Engineer: What surface does this antibody Fv cover on its target, a BrnT family toxin? Numbering runs sequentially along each chain.

Target: MKIKGIYWDDGNISHCQKHGVSIAEIEYVLHRVEFRIPDPFPNEPRYRTAGETAEGRYVFIVYMEYTKDDEMYLRPISTRYMHRKEIKKYEQFKKTMDKSTN

Starting Fv: VH: QVKLVQSGAEVKKPGASVKVSCKASGYNIEDYASAWVRQAPGQGLEWIGEIDPGLGLINYAQKFQGRATMTADTSTSTVYMELSSLRSEDTAVYYCARRFWLLGFYLVWGQGTTVTVSS VL: DIQMTQSPSSLSASVGDRVTITCQASQDISNDLNWYQQKPGKAPKLLIYYKGRRASGVPSRFSGSGSGTDYTFTISSLQPEDIATYYCQQFYRYPPTFGGGTKVEIK

Analyst: It covers a loop from Phe35 to Pro40, neighbouring strands carrying Tyr47, Arg48 and Phe60, and a helical face with Lys89, Phe93 and Met97. Antibody residues are labelled heavy or light, and all others are the target's. Every structure and binding effect here comes from computation rather than experiment.

Engineer: Each step mutates the parent sequence, the best design so far. What about heavy Tyr32Asn with light Arg93Trp and Tyr94Trp?

Analyst: Heavy Tyr32 has no steady contact, light Arg93 rests on Pro45, and light Tyr94 lies along Pro38, Asp39 and Pro40. The step is predicted to be deleterious. No reliable pose emerges, perhaps because two adjacent tryptophans crowd the target loop.

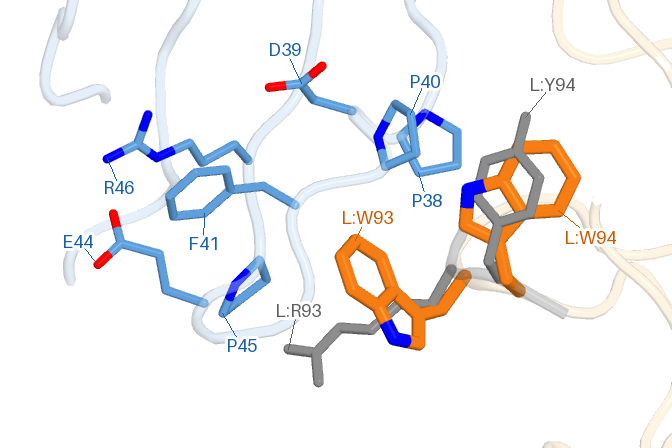
Light Arg93Trp and Tyr94Trp near Pro38, Pro40 and Pro45, with old side chains gray, new ones orange and target residues blue. In every panel, a dashed line is a polar contact in that particular model; the text follows the consensus of the predictions, so the two can differ.

Engineer: And heavy Arg99Ser with Phe100Leu?

Analyst: Heavy Arg99 touches Ile37 and sits near the like-charged Arg48, while heavy Phe100 meets Thr96. The pair underperforms in silico, with an uncertain pose. Lost packing may outweigh any relief from charge repulsion.

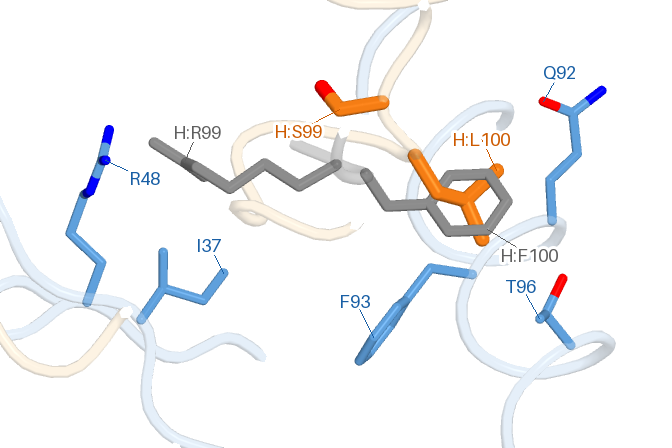
Heavy Arg99Ser and Phe100Leu near Ile37, Arg48 and Thr96.

Engineer: How do light Ser30Glu, Phe91Val and Tyr94Phe fare?

Analyst: Light Ser30 grazes Met1, Arg36 and Glu65, light Phe91 covers Ile37 and Pro38, and light Tyr94 spans Pro38 to Pro40. This is a far poorer predicted binder and cannot be placed confidently. Valine may leave a gap, and glutamate may repel Glu65.

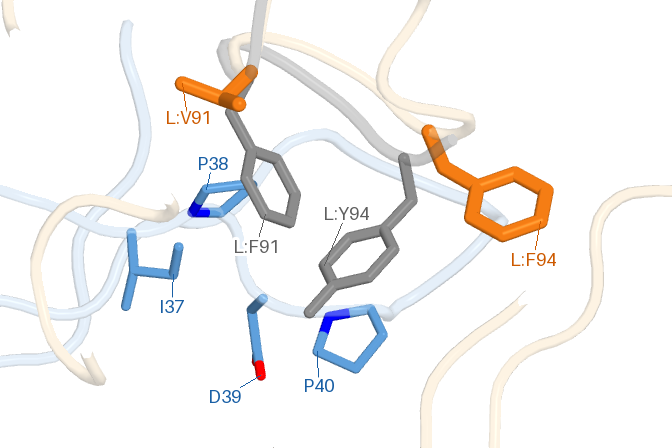
Light Phe91Val and Tyr94Phe overlaid on the parent's pose, beside Ile37 to Pro40.

Engineer: What about heavy Gly54Ala and Leu103Ile?

Analyst: Heavy Gly54 has no stable partner, and heavy Leu103 sits among Phe35, Phe93 and Met97. The variant outperforms in silico and becomes the parent sequence. Isoleucine keeps both phenylalanines, alanine makes no steady contact, and light Arg53 gains a hydrogen bond to the Glu34 backbone. Isoleucine's branching may suit this hydrophobic patch, or alanine may stiffen its own loop.

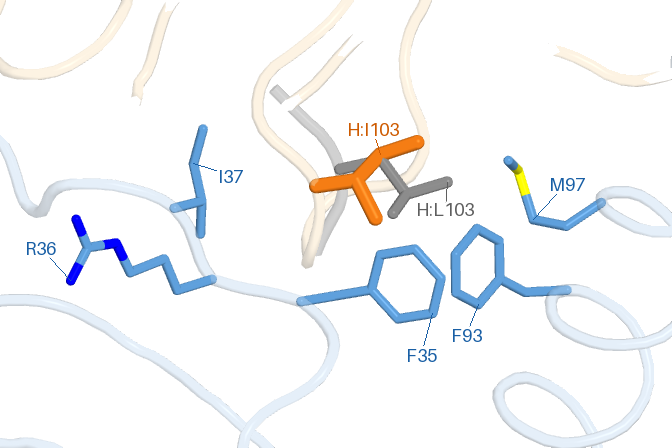
Heavy Leu103Ile near Phe35, Phe93 and Met97.

Engineer: And light Asp32Ala, Tyr92Ile and Arg93Ile?

Analyst: Light Asp32 forms a salt bridge with Arg36, light Tyr92 holds Tyr47 through packing and a backbone hydrogen bond, and light Arg93 meets Pro45. The combination is predicted to be strongly deleterious, leaving no dependable pose. Removing the charge partner of Arg36 is one plausible cause.

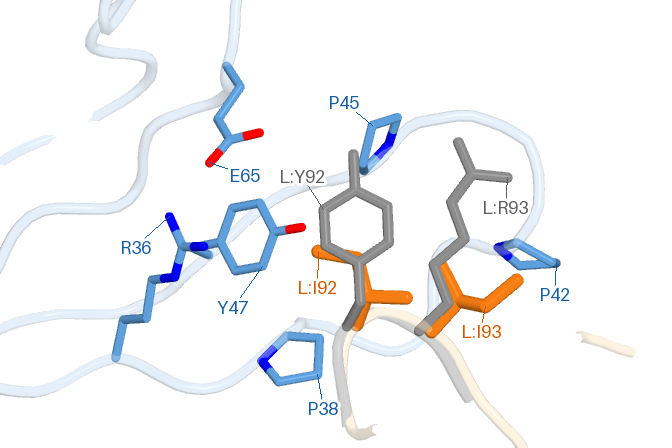
Light Tyr92Ile and Arg93Ile overlaid on the parent's pose, near Arg36, Pro45 and Tyr47.

Engineer: What happens with heavy Asp52Trp and Phe105Trp?

Analyst: Heavy Asp52 just reaches Arg48, and heavy Phe105 leans on Met97. Together the mutations underperform badly in silico. The pose is unresolved, but both add bulk that may not fit.

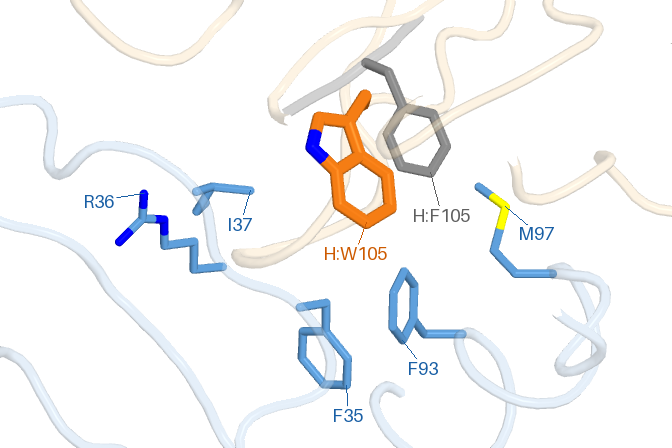
Heavy Phe105Trp near Phe35, Phe93 and Met97.

Engineer: And heavy Asp52Ile with light Phe91Tyr?

Analyst: The aspartate brushes Arg48, and the phenylalanine lies against Ile37 and Pro38. This is a much poorer predicted binder, without a trustworthy pose. Burying a hydroxyl against nonpolar residues could be costly, as could losing an acid near a basic surface.

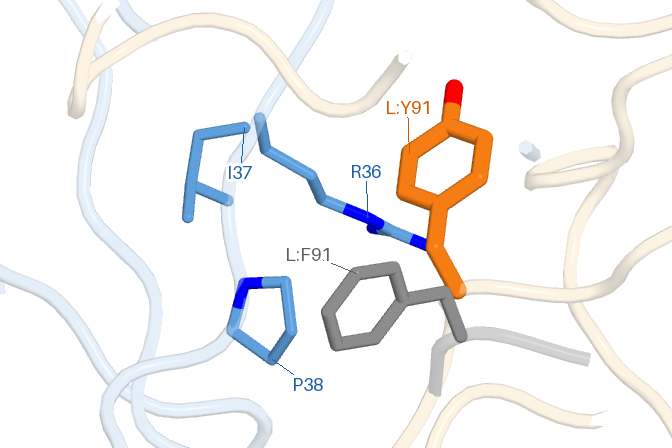
Light Phe91Tyr beside Arg36, Ile37 and Pro38.

Engineer: How about heavy Leu102Thr with light Ser30Leu?

Analyst: Heavy Leu102 nestles against Ala50, Phe60 and Tyr90, and in this parent light Ser30 hydrogen-bonds to Glu65. The step is predicted to be highly deleterious. No clear pose results. The likely problem is mismatched polarity: threonine enters a hydrophobic site, while leucine's side chain cannot hydrogen-bond.

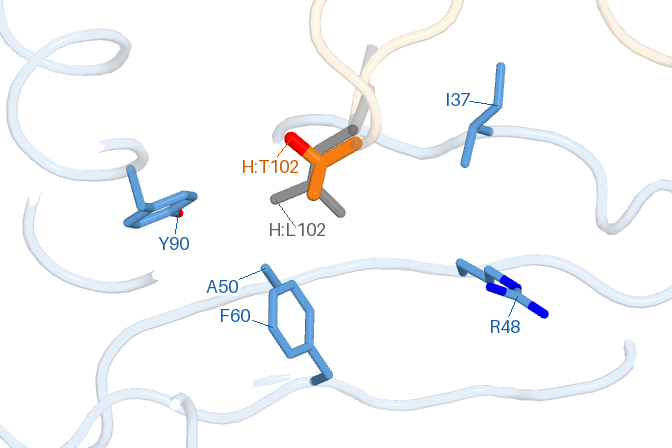
Heavy Leu102Thr near Ala50, Phe60 and Tyr90.

Engineer: What of heavy Phe100Ile with light Asp32Gly and Arg93Tyr?

Analyst: Heavy Phe100 now contacts Phe93, light Asp32 pairs with Arg36, and light Arg93 touches Pro45. The variant underperforms in silico. Isoleucine and tyrosine keep those partners, but glycine loses the salt bridge, a plausible cost. The pose also shifts, and Lys89 trades heavy Asp31 for heavy Asp52.

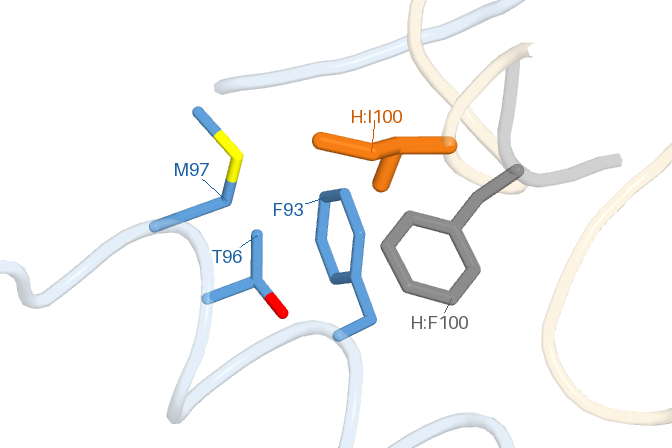
Heavy Phe100Ile near Phe93, Thr96 and Met97.

Engineer: And heavy Leu55Gly with Leu107Asn?

Analyst: Heavy Leu55 rests on Arg48, and heavy Leu107 skims Met97. The step is predicted to be neutral, so the parent stays. Neither replacement holds a contact, and Met97 passes from heavy Phe105 to heavy Ile103. Both leucines seem dispensable.

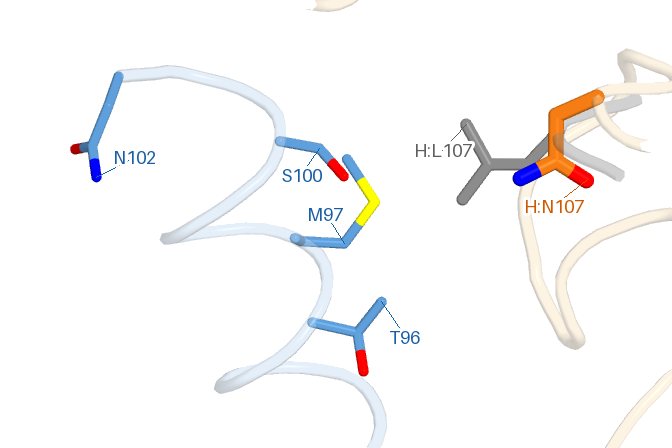
Heavy Leu107Asn near Thr96, Met97 and Ser100.

Engineer: What about heavy Leu55Phe with light Tyr50Glu and Arg93Lys?

Analyst: Heavy Leu55 meets Arg48 and light Arg93 meets Pro45, while light Tyr50 lies on Phe35 and hydrogen-bonds to the Arg36 backbone. The result is a poorer predicted binder. Phenylalanine reaches both Arg48 and Phe60, but glutamate and lysine only graze the target, and light Arg53 loses its bond to Glu34. A looser hold on the loop probably outweighs the added packing.

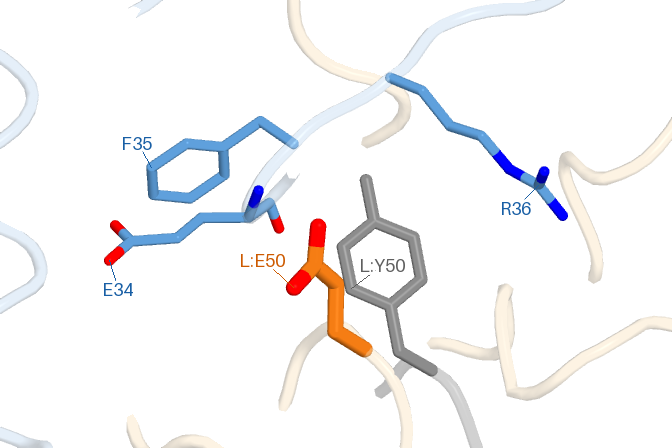
Light Tyr50Glu beside Glu34, Phe35 and Arg36.

Engineer: And heavy Leu55Glu and Leu107Ile with light Ser56Gln?

Analyst: Heavy Leu55 contacts Arg48, heavy Leu107 brushes Met97, and light Ser56 brushes Asp98. Predicted binding is about unchanged, and the parent is kept. Glutamate forms no steady pair with Arg48, while isoleucine grazes Met97 and glutamine Thr96, suggesting peripheral positions.

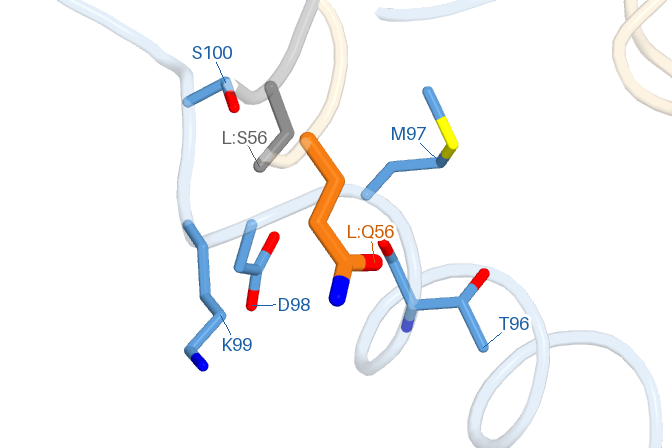
Light Ser56Gln near Thr96, Met97 and Asp98.

Engineer: How do heavy Asp31Leu and light Tyr92Asn fare?

Analyst: Heavy Asp31 lies against Lys89 and forms a salt bridge with it, and light Tyr92 holds Tyr47. The pair is predicted to be beneficial and is carried forward. Leucine packs along Lys88, Lys89 and Gln92, and asparagine hydrogen-bonds to Tyr47. Lys89 gains a salt bridge with heavy Asp52, a backbone hydrogen bond from heavy Glu30 and packing from heavy Trp101, although some packing against Pro40, Phe60 and Met97 is lost. Lysine's long nonpolar stem may suit leucine when its charge is met elsewhere, but either mutation could drive the gain.

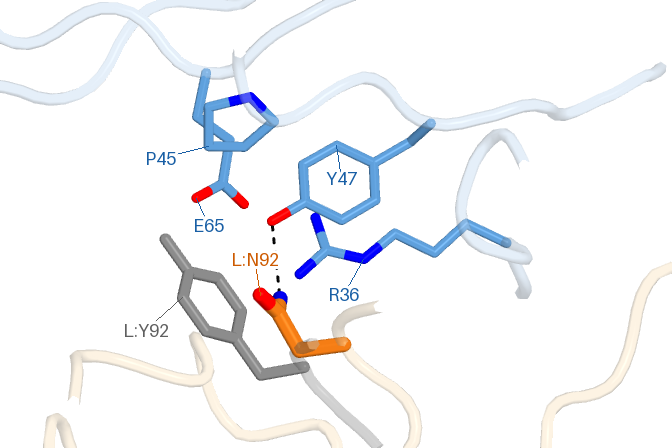
Light Tyr92Asn near Arg36, Tyr47 and Glu65.

Engineer: What about heavy Asn28Asp and Phe100Pro with light Arg54Leu?

Analyst: Of these, only heavy Phe100 has steady contacts, now with Gln92, Phe93 and Thr96. The variant is a better predicted binder and becomes the parent sequence. Proline keeps Phe93, and the other two still lack partners. Heavy Tyr32 gains hydrogen bonds to Gln92 and Thr96, and heavy Leu55 reaches Glu86. Proline may rigidify its loop and make room for the tyrosine, though the charge changes could also matter.

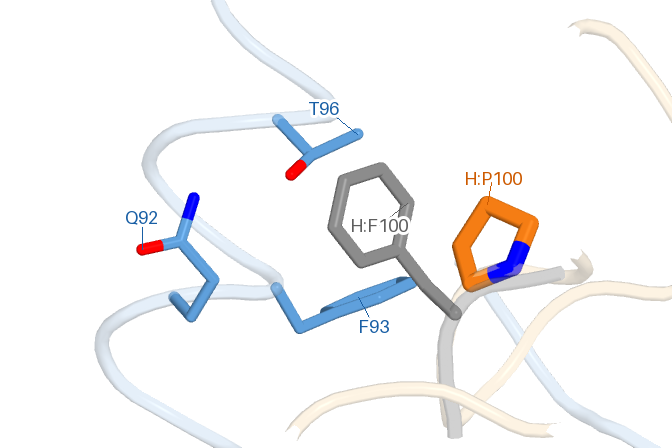
Heavy Phe100Pro beside Gln92, Phe93 and Thr96.

Engineer: And heavy Leu107Val with light Ala55Pro?

Analyst: Neither original residue steadily touches the target. The variant performs about equally in silico and is not adopted. The replacements also lack contacts, which probably explains why.

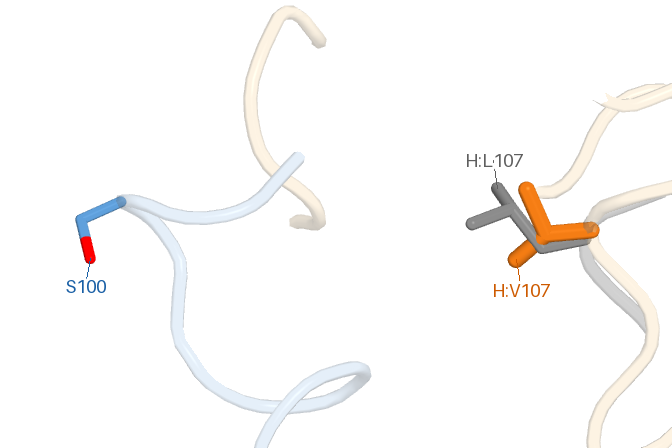
Heavy Leu107Val with target Ser100.

Engineer: What happens with heavy Arg99Phe and Ile103Val plus light Tyr94Met?

Analyst: Heavy Arg99 meets Ile37, heavy Ile103 contacts Phe35, Phe93 and Met97, and light Tyr94 covers Pro38 and Pro40. The combination underperforms severely in silico. Methionine keeps both prolines, but phenylalanine loses Ile37 and valine loses Phe35. Despite new light-chain contacts, heavy Leu102 loses its backbone bond to Arg36, heavy Trp101 leaves Phe93, and heavy Tyr32 releases Thr96. This suggests that the heavy chain's third binding loop is unsettled.

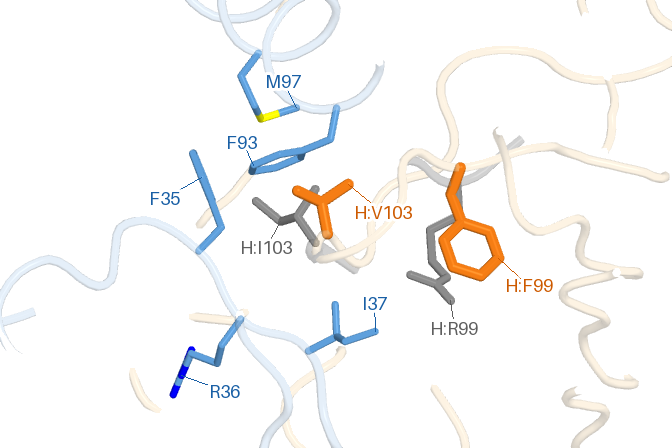
Heavy Arg99Phe and Ile103Val near Phe35, Ile37, Phe93 and Met97.

Engineer: And heavy Gly104Met with Leu107Ala?

Analyst: Heavy Gly104 lightly touches Arg36 and Ile37, and heavy Leu107 has no steady partner. The predicted effect is neutral, so the parent stands. Methionine reaches Pro38, but light Phe91 loses Ile37 and Pro38, and heavy Arg99 loses Ile37. New packing seems merely to replace old.

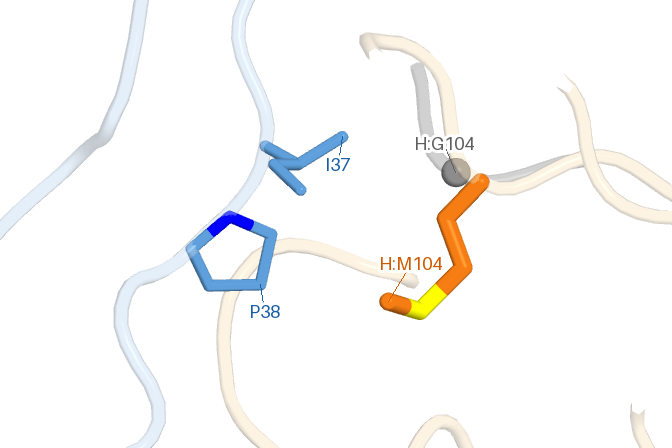
Heavy Gly104Met beside Ile37 and Pro38.

Engineer: Which design comes out best overall?

Analyst: The one carrying heavy Asn28Asp, Asp31Leu, Gly54Ala, Phe100Pro and Leu103Ile, with light Arg54Leu and Tyr92Asn. It is a far better predicted binder than the start, with a confidently modelled interface.

Its sequence: VH: QVKLVQSGAEVKKPGASVKVSCKASGYDIELYASAWVRQAPGQGLEWIGEIDPALGLINYAQKFQGRATMTADTSTSTVYMELSSLRSEDTAVYYCARRPWLIGFYLVWGQGTTVTVSS VL: DIQMTQSPSSLSASVGDRVTITCQASQDISNDLNWYQQKPGKAPKLLIYYKGRLASGVPSRFSGSGSGTDYTFTISSLQPEDIATYYCQQFNRYPPTFGGGTKVEIK

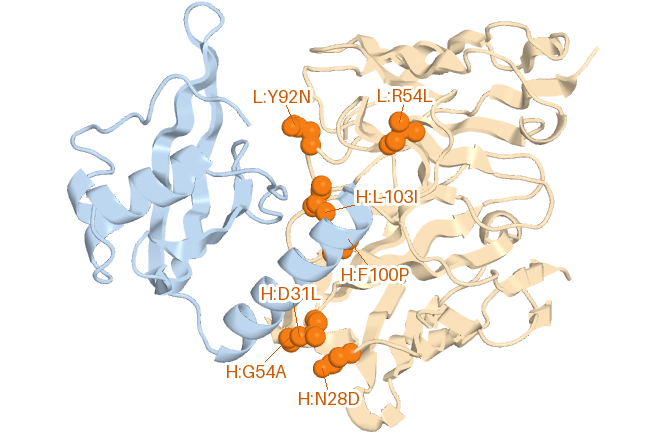
The whole final complex, with the target pale blue, the binder pale orange and side chains that differ from the start as orange spheres.

Engineer: So what does this target want from a binder?

Analyst: The predictions favor a hydrophobic centre. Heavy Trp101 spreads across Phe60, Met82 and the helix, heavy Leu102 meets Ala50 and Tyr90 while bonding to the Arg36 backbone, and heavy Ile103 joins Phe35, Phe93 and Met97. Along the helix, they favor compact heavy Pro100, nonpolar heavy Leu31, hydrogen-bonding heavy Tyr32 and acidic heavy Asp52 opposite Lys89. Around the target loop, they favor acidic light Asp32 for Arg36, heavy Arg99 against Ile37, aromatic light Phe91 and Tyr94 over the prolines, and polar light Asn92 for Tyr47.

Heavy positions 55 and 107 tolerate varied side chains. The predictions disfavor combinations that remove either of those acids, make heavy 102 polar, replace light Tyr50 or Phe91, or add tryptophans at the sites tried. Since every step changes several residues, these individual preferences remain inferences.